# Tuning a minibinder against a DUF3368 protein

The surface this binder covers is largely helical, with a loop crossing its middle and exposed hydrophobic side chains lying among lysines and arginines. It belongs to a DUF3368 domain-containing protein from an Actinomycetota bacterium, and the binder is a 64-residue, three-helix miniprotein. Every structure and binding effect here comes from computation, and none has been measured.

Target sequence: MIIFDASTLILLSKIDLLKSVLYKYEGIIPETVKKEVEYKEGMDTRAIIQLVKEGRLNLKADPDKKEINKICKDFPLGKGEAAALIIAKQNNYMMATDDGLAIKVCKIFNVRFITAIHFLIEADLKKDIAMVKLEMLKKYGRYSTRIIKDTEKRIMKG

Starting binder: SMRDYFSPEEVERLRPIFREILKQFKEDYLRETGPKENEVVIRMLEEDDEEEMFDLFLRYMKNQ

Folding the sequences together gives this model.
Amino acid sequence: MIIFDASTLILLSKIDLLKSVLYKYEGIIPETVKKEVEYKEGMDTRAIIQLVKEGRLNLKADPDKKEINKICKDFPLGKGEAAALIIAKQNNYMMATDDGLAIKVCKIFNVRFITAIHFLIEADLKKDIAMVKLEMLKKYGRYSTRIIKDTEKRIMKG
Amino acid sequence: SMRDYFSPEEVERLRPIFREILKQFKEDYLRETGPKENEVVIRMLEEDDEEEMFDLFLRYMKNQ
């Protein structure tokens, strides 16, 4: 079971990988994340909302508002990230996030995380297609040069 | 600096606790993901600056 924040959903949509990921994995989002996606408006956000309507991405009730507010005070996370983190911790779910601060907080709270690059590697795409999608992630994501280089090596190994 | 909210003795006591938390996270992650996890995952587990992470941990501890 994977709970998503908005960052990874948008990245996966931008690189045209979101549908295949949600076919392979049972994906959920908090109500707060759905609202954040709706508020942003755009082609990627409309595609994400359509997947929710189709039942490919499932909603989960938000945690208690007090818990969300406490996490946001301790760490300057967005409310959607905080909701996803709390749900992941409480249910032992993996959290899908590409936000650098959210990743750091996952490490402190012992919450397993997964990023768009992990999904790309696991998609088992043809090497040339995977490399094109990695170039798109370089553009839209905030990955270190080291991570990009190691990912290129992994894709070329096959 | 979040370290200004703690005595030097408290900082010295909390640092090994923080390091054990990060060590446990990495061990648990690799155990649950399996022994064939690739270099990219290991790199992401180790990428963040330890001192920046410790400042975040201290911020959390201050509010507890």
């Amino acid at each position: 079971m994977i709970i998503f924040d908005a960052s990874t959903l948008i990245l996966l949509s931008k690189i045209d990988l979101l549908k295949s990921v949600l076919y392979k994995y049972e994906g959920i989002i908090p109500e707060t994340v759905k609202k954040e996606v709706e508020y942003k408006e755009g082609m990627d956000t409309r595609a994400i909302i359509q997947l929710v309507k189709e039942g490919r991405l499932n909603l989960k009730a938000d945690p208690d508002k007090k818990e969300i507010n406490k996490i946001c005070k301790d760490f300057p996370l967005g409310k959607g990230e905080a909701a996803a983190l709390i749900i992941a911790k409480q249910n032992n779910y993996m959290m899908a996030t590409d936000d650098g601060l959210a990743i750091k907080v996952c490490k402190i709270f012992n919450v397993r995380f997964i990023t768009a690059i992990h999904f790309l590697i696991e998609a088992d795409l043809k090497k040339d297609i995977a490399m094109v999608k990695l170039e798109m992630l370089k553009k839209y994501g905030r990955y270190s040069t080291r991570i990009i280089k190691d990912t290129e090596k992994r894709i070329m190994k096959g | 600096s979040m370290r200004d909210y703690f005595s030097p003795e408290e900082v010295e006591r909390l640092r090994p606790i923080f390091r054990e938390i990060l060590k446990q996270f990495k061990e648990d992650y690799l155990r649950e993901t399996g022994p064939k996890e690739n270099e990219v995952v290991i790199r992401m587990l180790e990428e963040d600056d330890e001192e920046e992470m410790f400042d975040l941990f201290l911020r959390y501890m201050k509010n507890q």

Binder helix 1 runs along target residues K107 to F113. Helix 2 reaches from target F113 toward I147 and D150, while helix 3 covers target D74, F75, K104 and I108. Each candidate makes paired swaps in the binder and is compared with the baseline, the best design up to that point.

## E37->K + F57->Y

Loop residue E37 has no lasting contact with the target, and F57 on helix 3 rests against target I108. The bottom line on this pair is poorer predicted binding, so the baseline stays.

The binder docks differently, with Y57 only grazing target L101 and K104 and K37 still free. A hydroxyl may be unwelcome beside the isoleucine, though the charge reversal could also contribute.

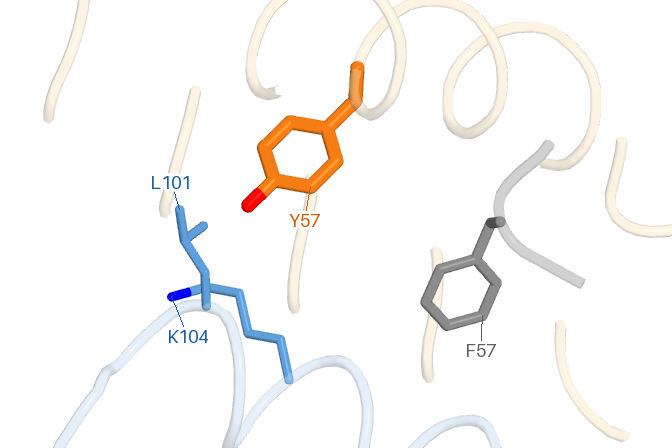
F57->Y near target L101 and K104, with the old binder superposed on the new model, the old side chain gray, the new one orange and target residues blue. These views use one predicted model apiece and draw its polar contacts as dashes; the text goes by what most predictions agree on, which may be fewer bonds.

## F25->E + D48->W

F25 on helix 1 lies against target K107, N110 and F113. D48, in the loop after helix 2, forms salt bridges with target K104 and K107. Should the binder carry both swaps, its affinity is expected to fall steeply, and neither is kept.

No reliable docking emerges, so the new contacts are unknown. Putting a charge beside the target's phenylalanine while stripping the lysines of their acidic partner plausibly harms both spots.

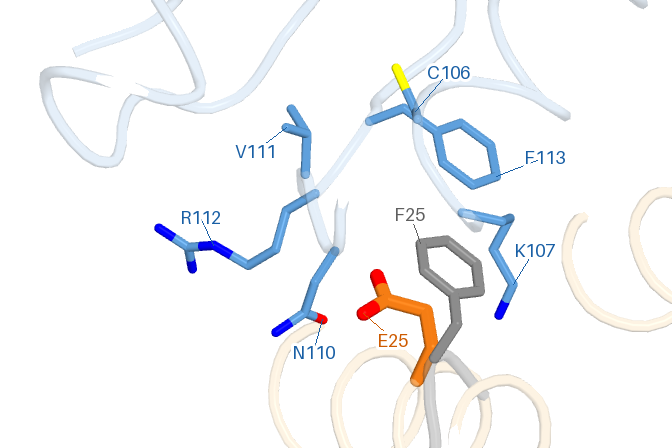
F25->E beside target K107, N110 and F113.

## E47->N + E52->M

E47 on helix 2 hydrogen-bonds to target S144, and E52 on helix 3 leans on target K104. Predicted affinity after these swaps is essentially unchanged, and the baseline stands.

N47 lets go of the target, while M52 still lies along the lysine. The serine bond looks dispensable, although gains and losses along binder helix 1 blur the accounting.

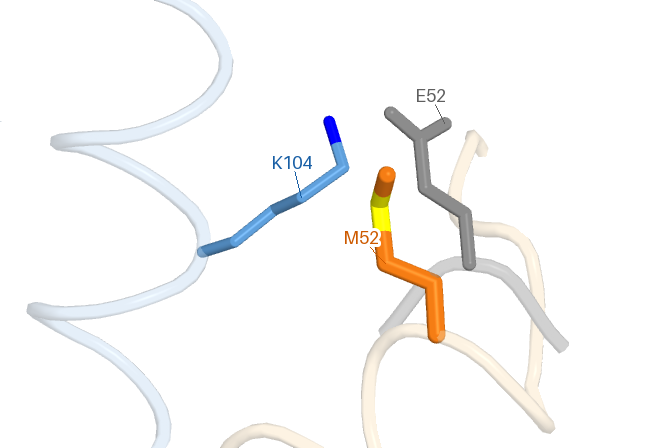
E52->M next to target K104.

## R3->K + E37->D

Both loop residues lack a steady partner on the target. The computed bottom line is binding about as before, so neither swap goes forward.

K3 remains free and D37 just brushes target R154. Charge-preserving changes outside the main interface probably have little to act on.

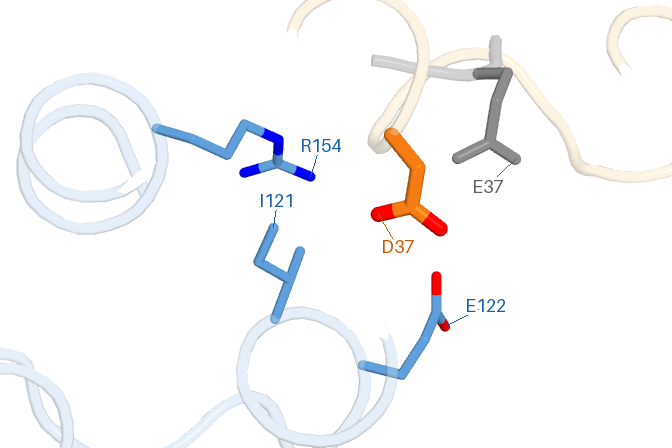
E37->D near target I121, E122 and R154.

## L56->G + R59->D

On helix 3, L56 nestles among target F75, L101 and K104, and R59 hydrogen-bonds to the backbone of target K73 and D74. With these swaps, predicted affinity drops sharply, and the baseline is retained.

The complex cannot be modelled with confidence, and either change could be responsible. Glycine removes a hydrophobic side chain and tends to loosen a helix, while aspartate would bring a negative charge toward target D74.

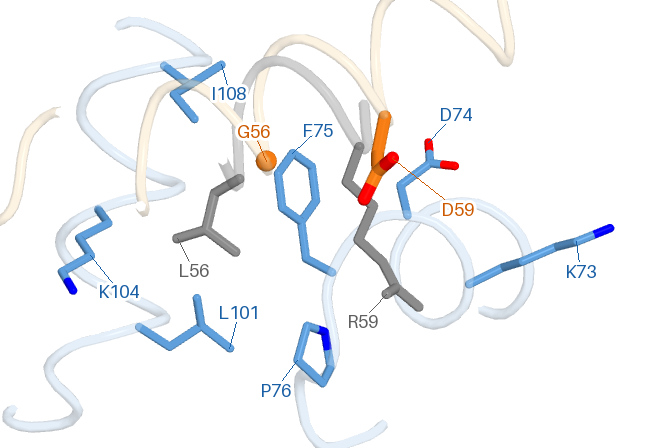
L56->G and R59->D facing target K73, D74, F75, L101 and K104.

## L22->N + M44->L

L22 on helix 1 touches target K107. M44 on helix 2 reaches among target F113, T115, I117, Y143 and I147, and its backbone bonds to target K107. Modelled affinity after the pair is about the same, so the baseline holds.

N22 loses contact, but L44 keeps the backbone bond and still meets target F113 and I147. A shorter hydrophobic side chain apparently suffices, perhaps helped by new hydrogen bonds from binder E32 and T33 to target R112.

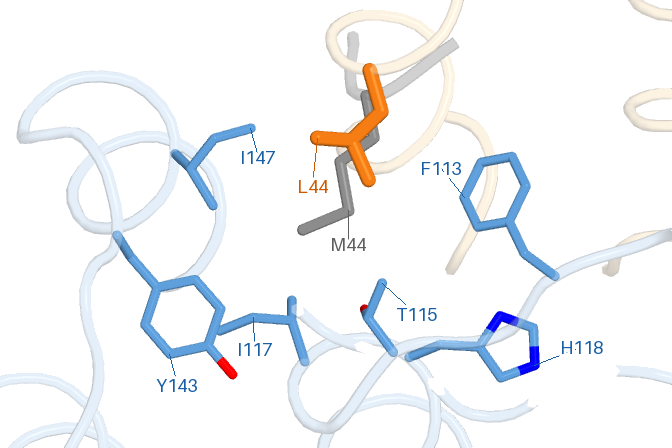
M44->L among target F113, T115, I117, Y143 and I147.

## E12->A + F25->H

Both sit on helix 1, E12 clear of the target and F25 against target K107, N110 and F113. The bottom line here is improved predicted binding, and this candidate becomes the baseline.

H25 preserves the phenylalanine's contacts and adds a hydrogen bond to the backbone of target V111. A flat ring with polar nitrogens suits a spot where a hydrophobic side chain adjoins exposed backbone. That is the likelier source of the gain, but A12, though still out of contact, may help by favoring the helix.

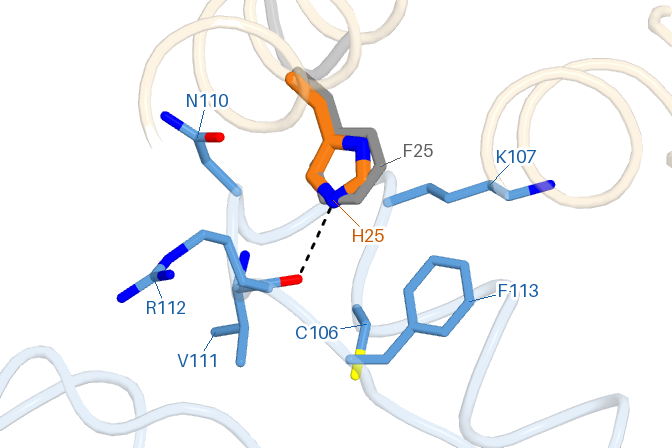
F25->H beside target K107, N110, V111 and F113.

## P35->Q + D49->P

These residues occupy the loops on either side of helix 2, and neither holds onto the target. Should the binder carry both swaps, its affinity is predicted to rise, so both join the baseline.

Q35 only skims target E122, P49 touches nothing, and binder M44 loses target T115. The contacts do not explain the gain. One possibility is that proline stiffens the loop holding binder D48.

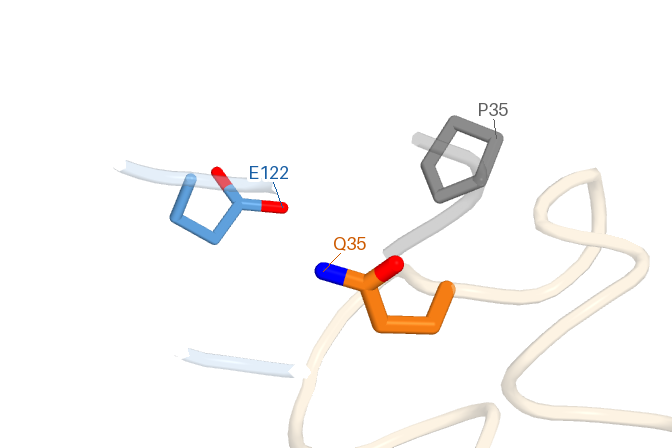
P35->Q near target E122.

## H25->N + E39->Y

H25 has its ring contacts and its bond to target V111, while E39 on helix 2 grazes target D150 and R154. Predicted affinity after these swaps is reduced, and they are dropped.

Y39 settles against target D150, K153 and R154. N25 bonds to the backbone of target K107 and I108 but gives up V111 and F113, and binder D28 loses target N110. Losing the ring probably costs more than the tyrosine adds.

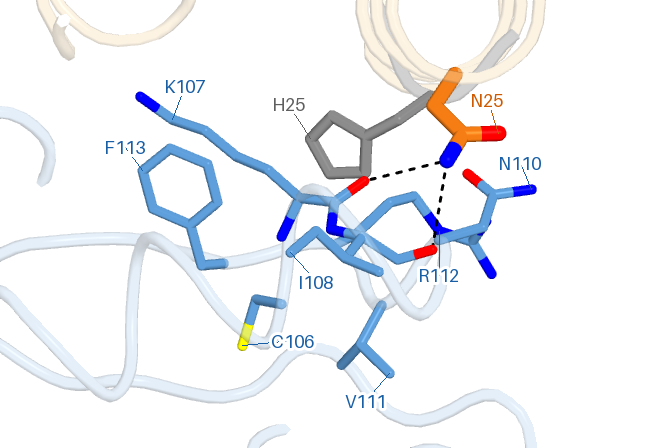
H25->N alongside target K107, I108, N110, V111 and F113.

## E47->D + M53->D

E47 contacts target S144 and I147, and M53 on helix 3 spans target K104, K107 and I108. The upshot is much poorer predicted binding, leaving the baseline in place.

D47 disengages. D53 forms a salt bridge with target K104 but abandons K107 and I108, while binder D48 loses its own bridge to K104. Since N47 also disengaged without apparent cost, suspicion falls on position 53, which seems to need a nonpolar chain even among lysines.

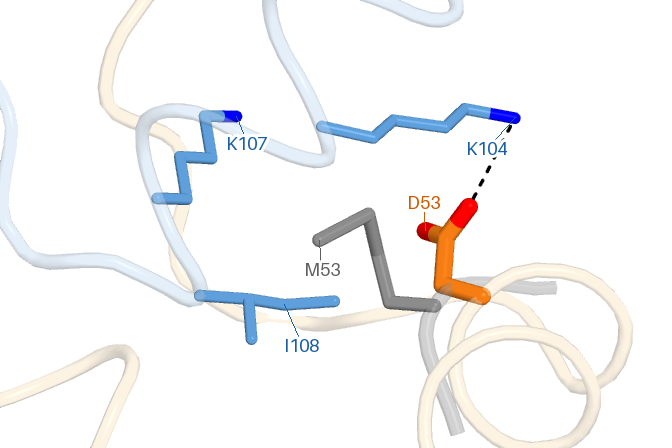
M53->D facing target K104, K107 and I108.

## D28->A + D48->W

D28 on helix 1 hydrogen-bonds to target N110, and D48 pairs with target K104 and K107. A binder carrying these swaps is expected to lose a great deal of affinity, so they go no further.

A28 makes no contact, and W48 lies against target K107 with no salt bridges. The D28 bond has vanished before in candidates that held level, whereas both candidates with W48 fare very badly. That implicates the missing charge or added bulk at 48.

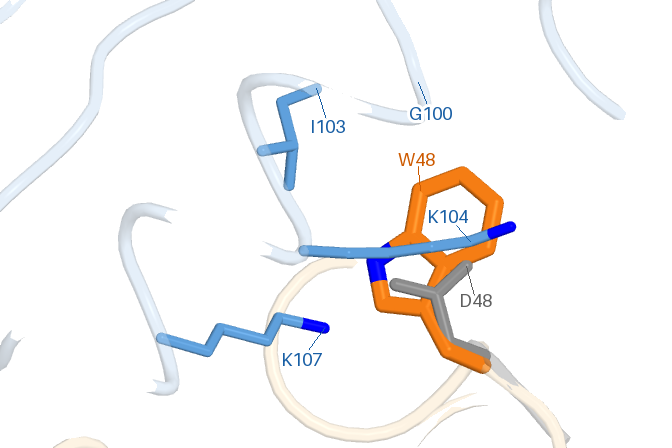
D48->W near target K104 and K107.

## E37->Q + R43->S

E37 brushes target R154. R43 on helix 2 touches target I147 and forms a salt bridge with target D150, but sits close to the like charge of target R146. Computed affinity afterward is about unchanged, and the baseline remains.

Q37 behaves like the glutamate. S43 hydrogen-bonds to target R146 and D150, and binder E46 gains a salt bridge with R146. Relief of repulsion and the new pairing may offset the lost bridge.

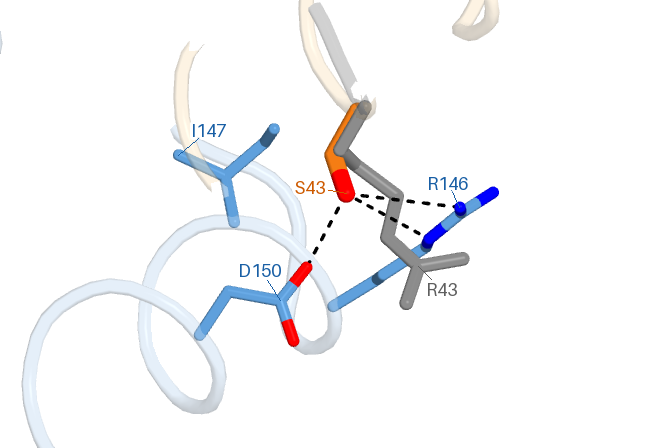
R43->S beside target R146, I147 and D150.

## R3->K + Y60->R

R3 is clear of the target, while Y60 on helix 3 lies against target D74, F75 and F109. On balance, predicted binding is unaffected, so the baseline keeps both residues.

K3 is again free. R60 retains target F109 and bonds to the backbone of target I108. A long side chain with a polar tip can apparently stand in for tyrosine here.

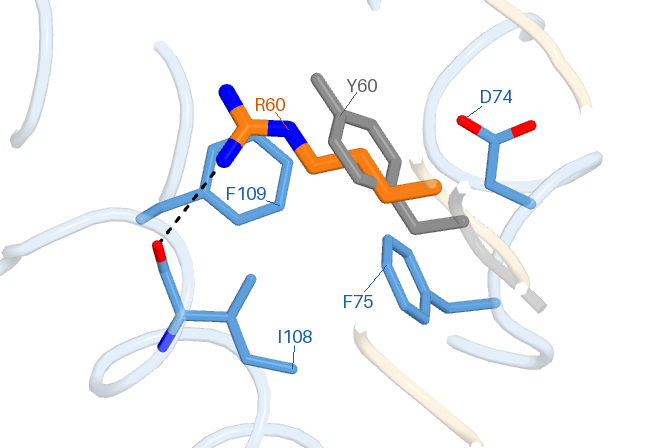
Y60->R near target D74, F75, I108 and F109.

## M44->G + Y60->M

In this baseline, M44 contacts target F113, I117, H118, Y143 and I147, and Y60 covers target D74, F75 and F109. Given both swaps, the binder's affinity is predicted to fall a long way, and the pair is discarded.

G44 keeps only the backbone bond to target K107, M60 rests on target I108 and F109, and the binder shifts on the surface. Position 60 has already tolerated losing its ring, so the emptied hydrophobic site at 44 is the stronger suspect.

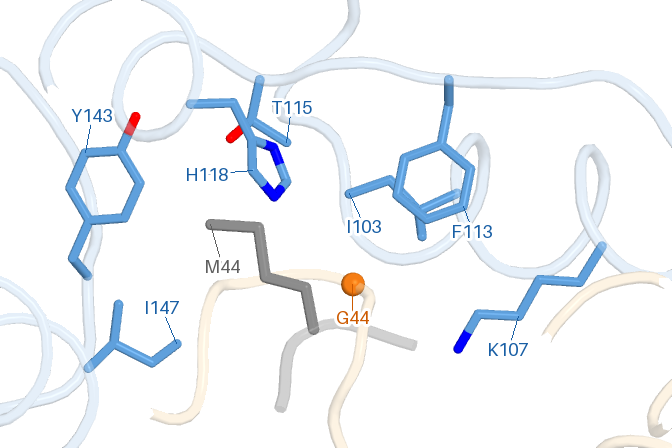
M44->G among target F113, H118, Y143 and I147.

## E47->K + E52->Q

E47 meets target S144 and I147, and E52 by now forms a salt bridge with target K104. Expected affinity after these swaps is lower, so the baseline is unchanged.

K47 still touches target I147 but brings positive charge near target K104, which Q52 hardly reaches. Neutral residues were tolerated at both positions earlier, so repulsion is a plausible cause, perhaps compounded by the lost bridge.

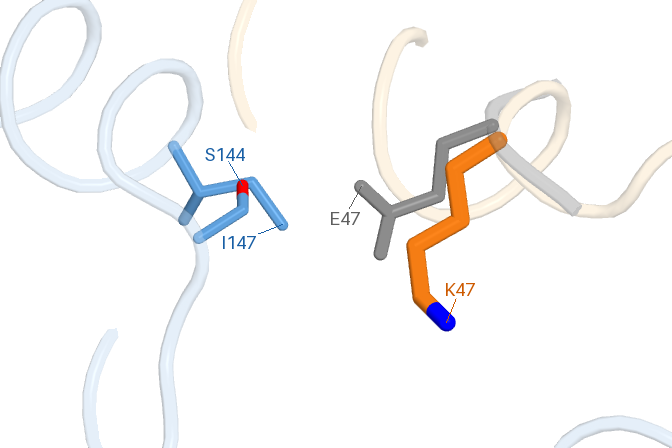
E47->K near target S144 and I147.

## H25->N + L56->F

H25 lies on target K107, N110 and F113 and bonds to V111, while L56 fits among target F75, L101, K104 and I108. The net prediction is poorer binding, and neither swap is adopted.

N25 again loses target F113 and V111, and F56 keeps the leucine's partners except target I108. Both candidates with N25 fall behind, which supports a role for the histidine ring and leaves the effect of F56 uncertain.

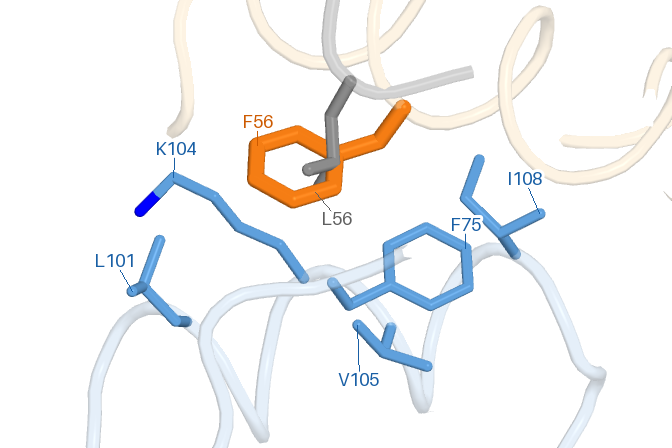
L56->F among target F75, L101, K104 and I108.

## E32->A + L45->K

E32 on helix 1 forms a salt bridge with target R112. L45 on helix 2 touches target F113, and its backbone bonds to target K107. Should the binder take these swaps, its modelled affinity falls heavily, so the baseline stays.

A32 still touches the arginine but cannot pair with its charge. K45 loses both contacts, and binder H25 loses its bond to target V111. A lysine near target K107 probably unsettles the center of the interface, though the lost bridge may share the blame.

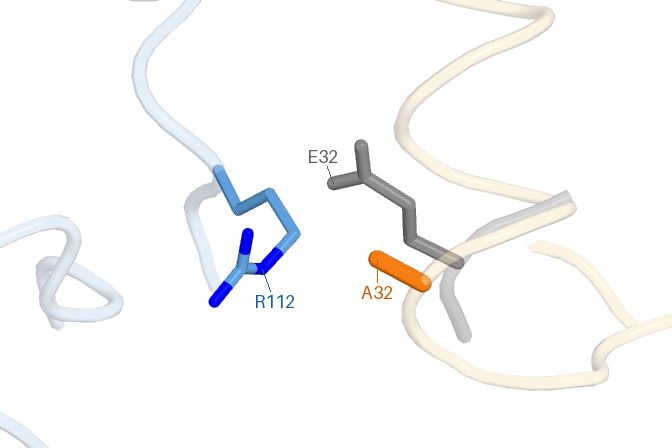
E32->A next to target R112.

## Q35->L + K36->Q

In the loop after helix 1, Q35 skims target E122 and K36 has no steady partner. Predicted affinity after this pair holds about level, and the baseline is kept.

L35 skims the same glutamate and Q36 stays free, suggesting that these side chains contribute little directly.

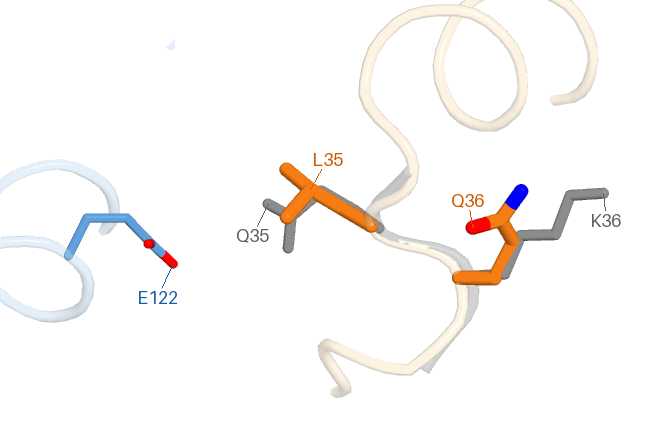
Q35->L and K36->Q near target E122.

## What this target wants from a binder

The best design carries E12->A + F25->H + P35->Q + D49->P, and its predicted binding is far better than the starting binder's, with a confidently modelled interface.

Final binder: SMRDYFSPEEVARLRPIFREILKQHKEDYLRETGQKENEVVIRMLEEDPEEEMFDLFLRYMKNQ

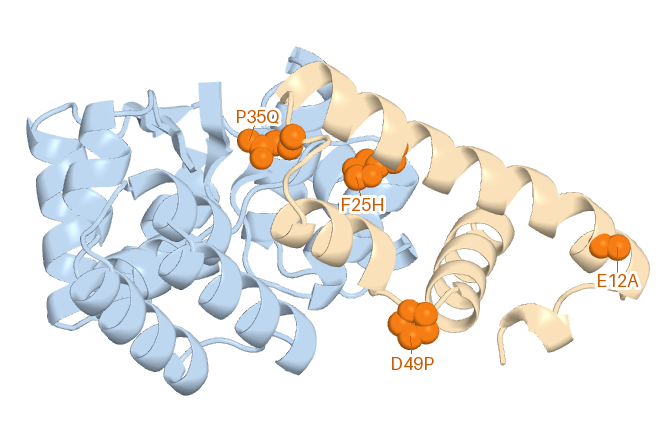
The final complex, with the target pale blue, the binder pale orange and the side chains that differ from the start as orange spheres.

Because the swaps come in pairs, each position's role is an inference. The predictions favor a hydrophobic core on the binder: methionine or leucine at 44 and leucine at 45 against target F113, with M53, L56 and F57 around target I108. At binder position 25 they favor histidine, which both covers target F113 and bonds to the backbone of V111.

Around that core, they favor aspartate at binder position 48 for target K104 and K107, and possibly glutamate at 32 for target R112. Binder positions 43 and 60 accept some polar alternatives. Q35 and P49 are worth keeping together, although their predicted benefit is unexplained.

The predictions disfavor glycine or charge in the core, tryptophan at 48, glutamate or asparagine at 25, and added positive charge near the target's lysines.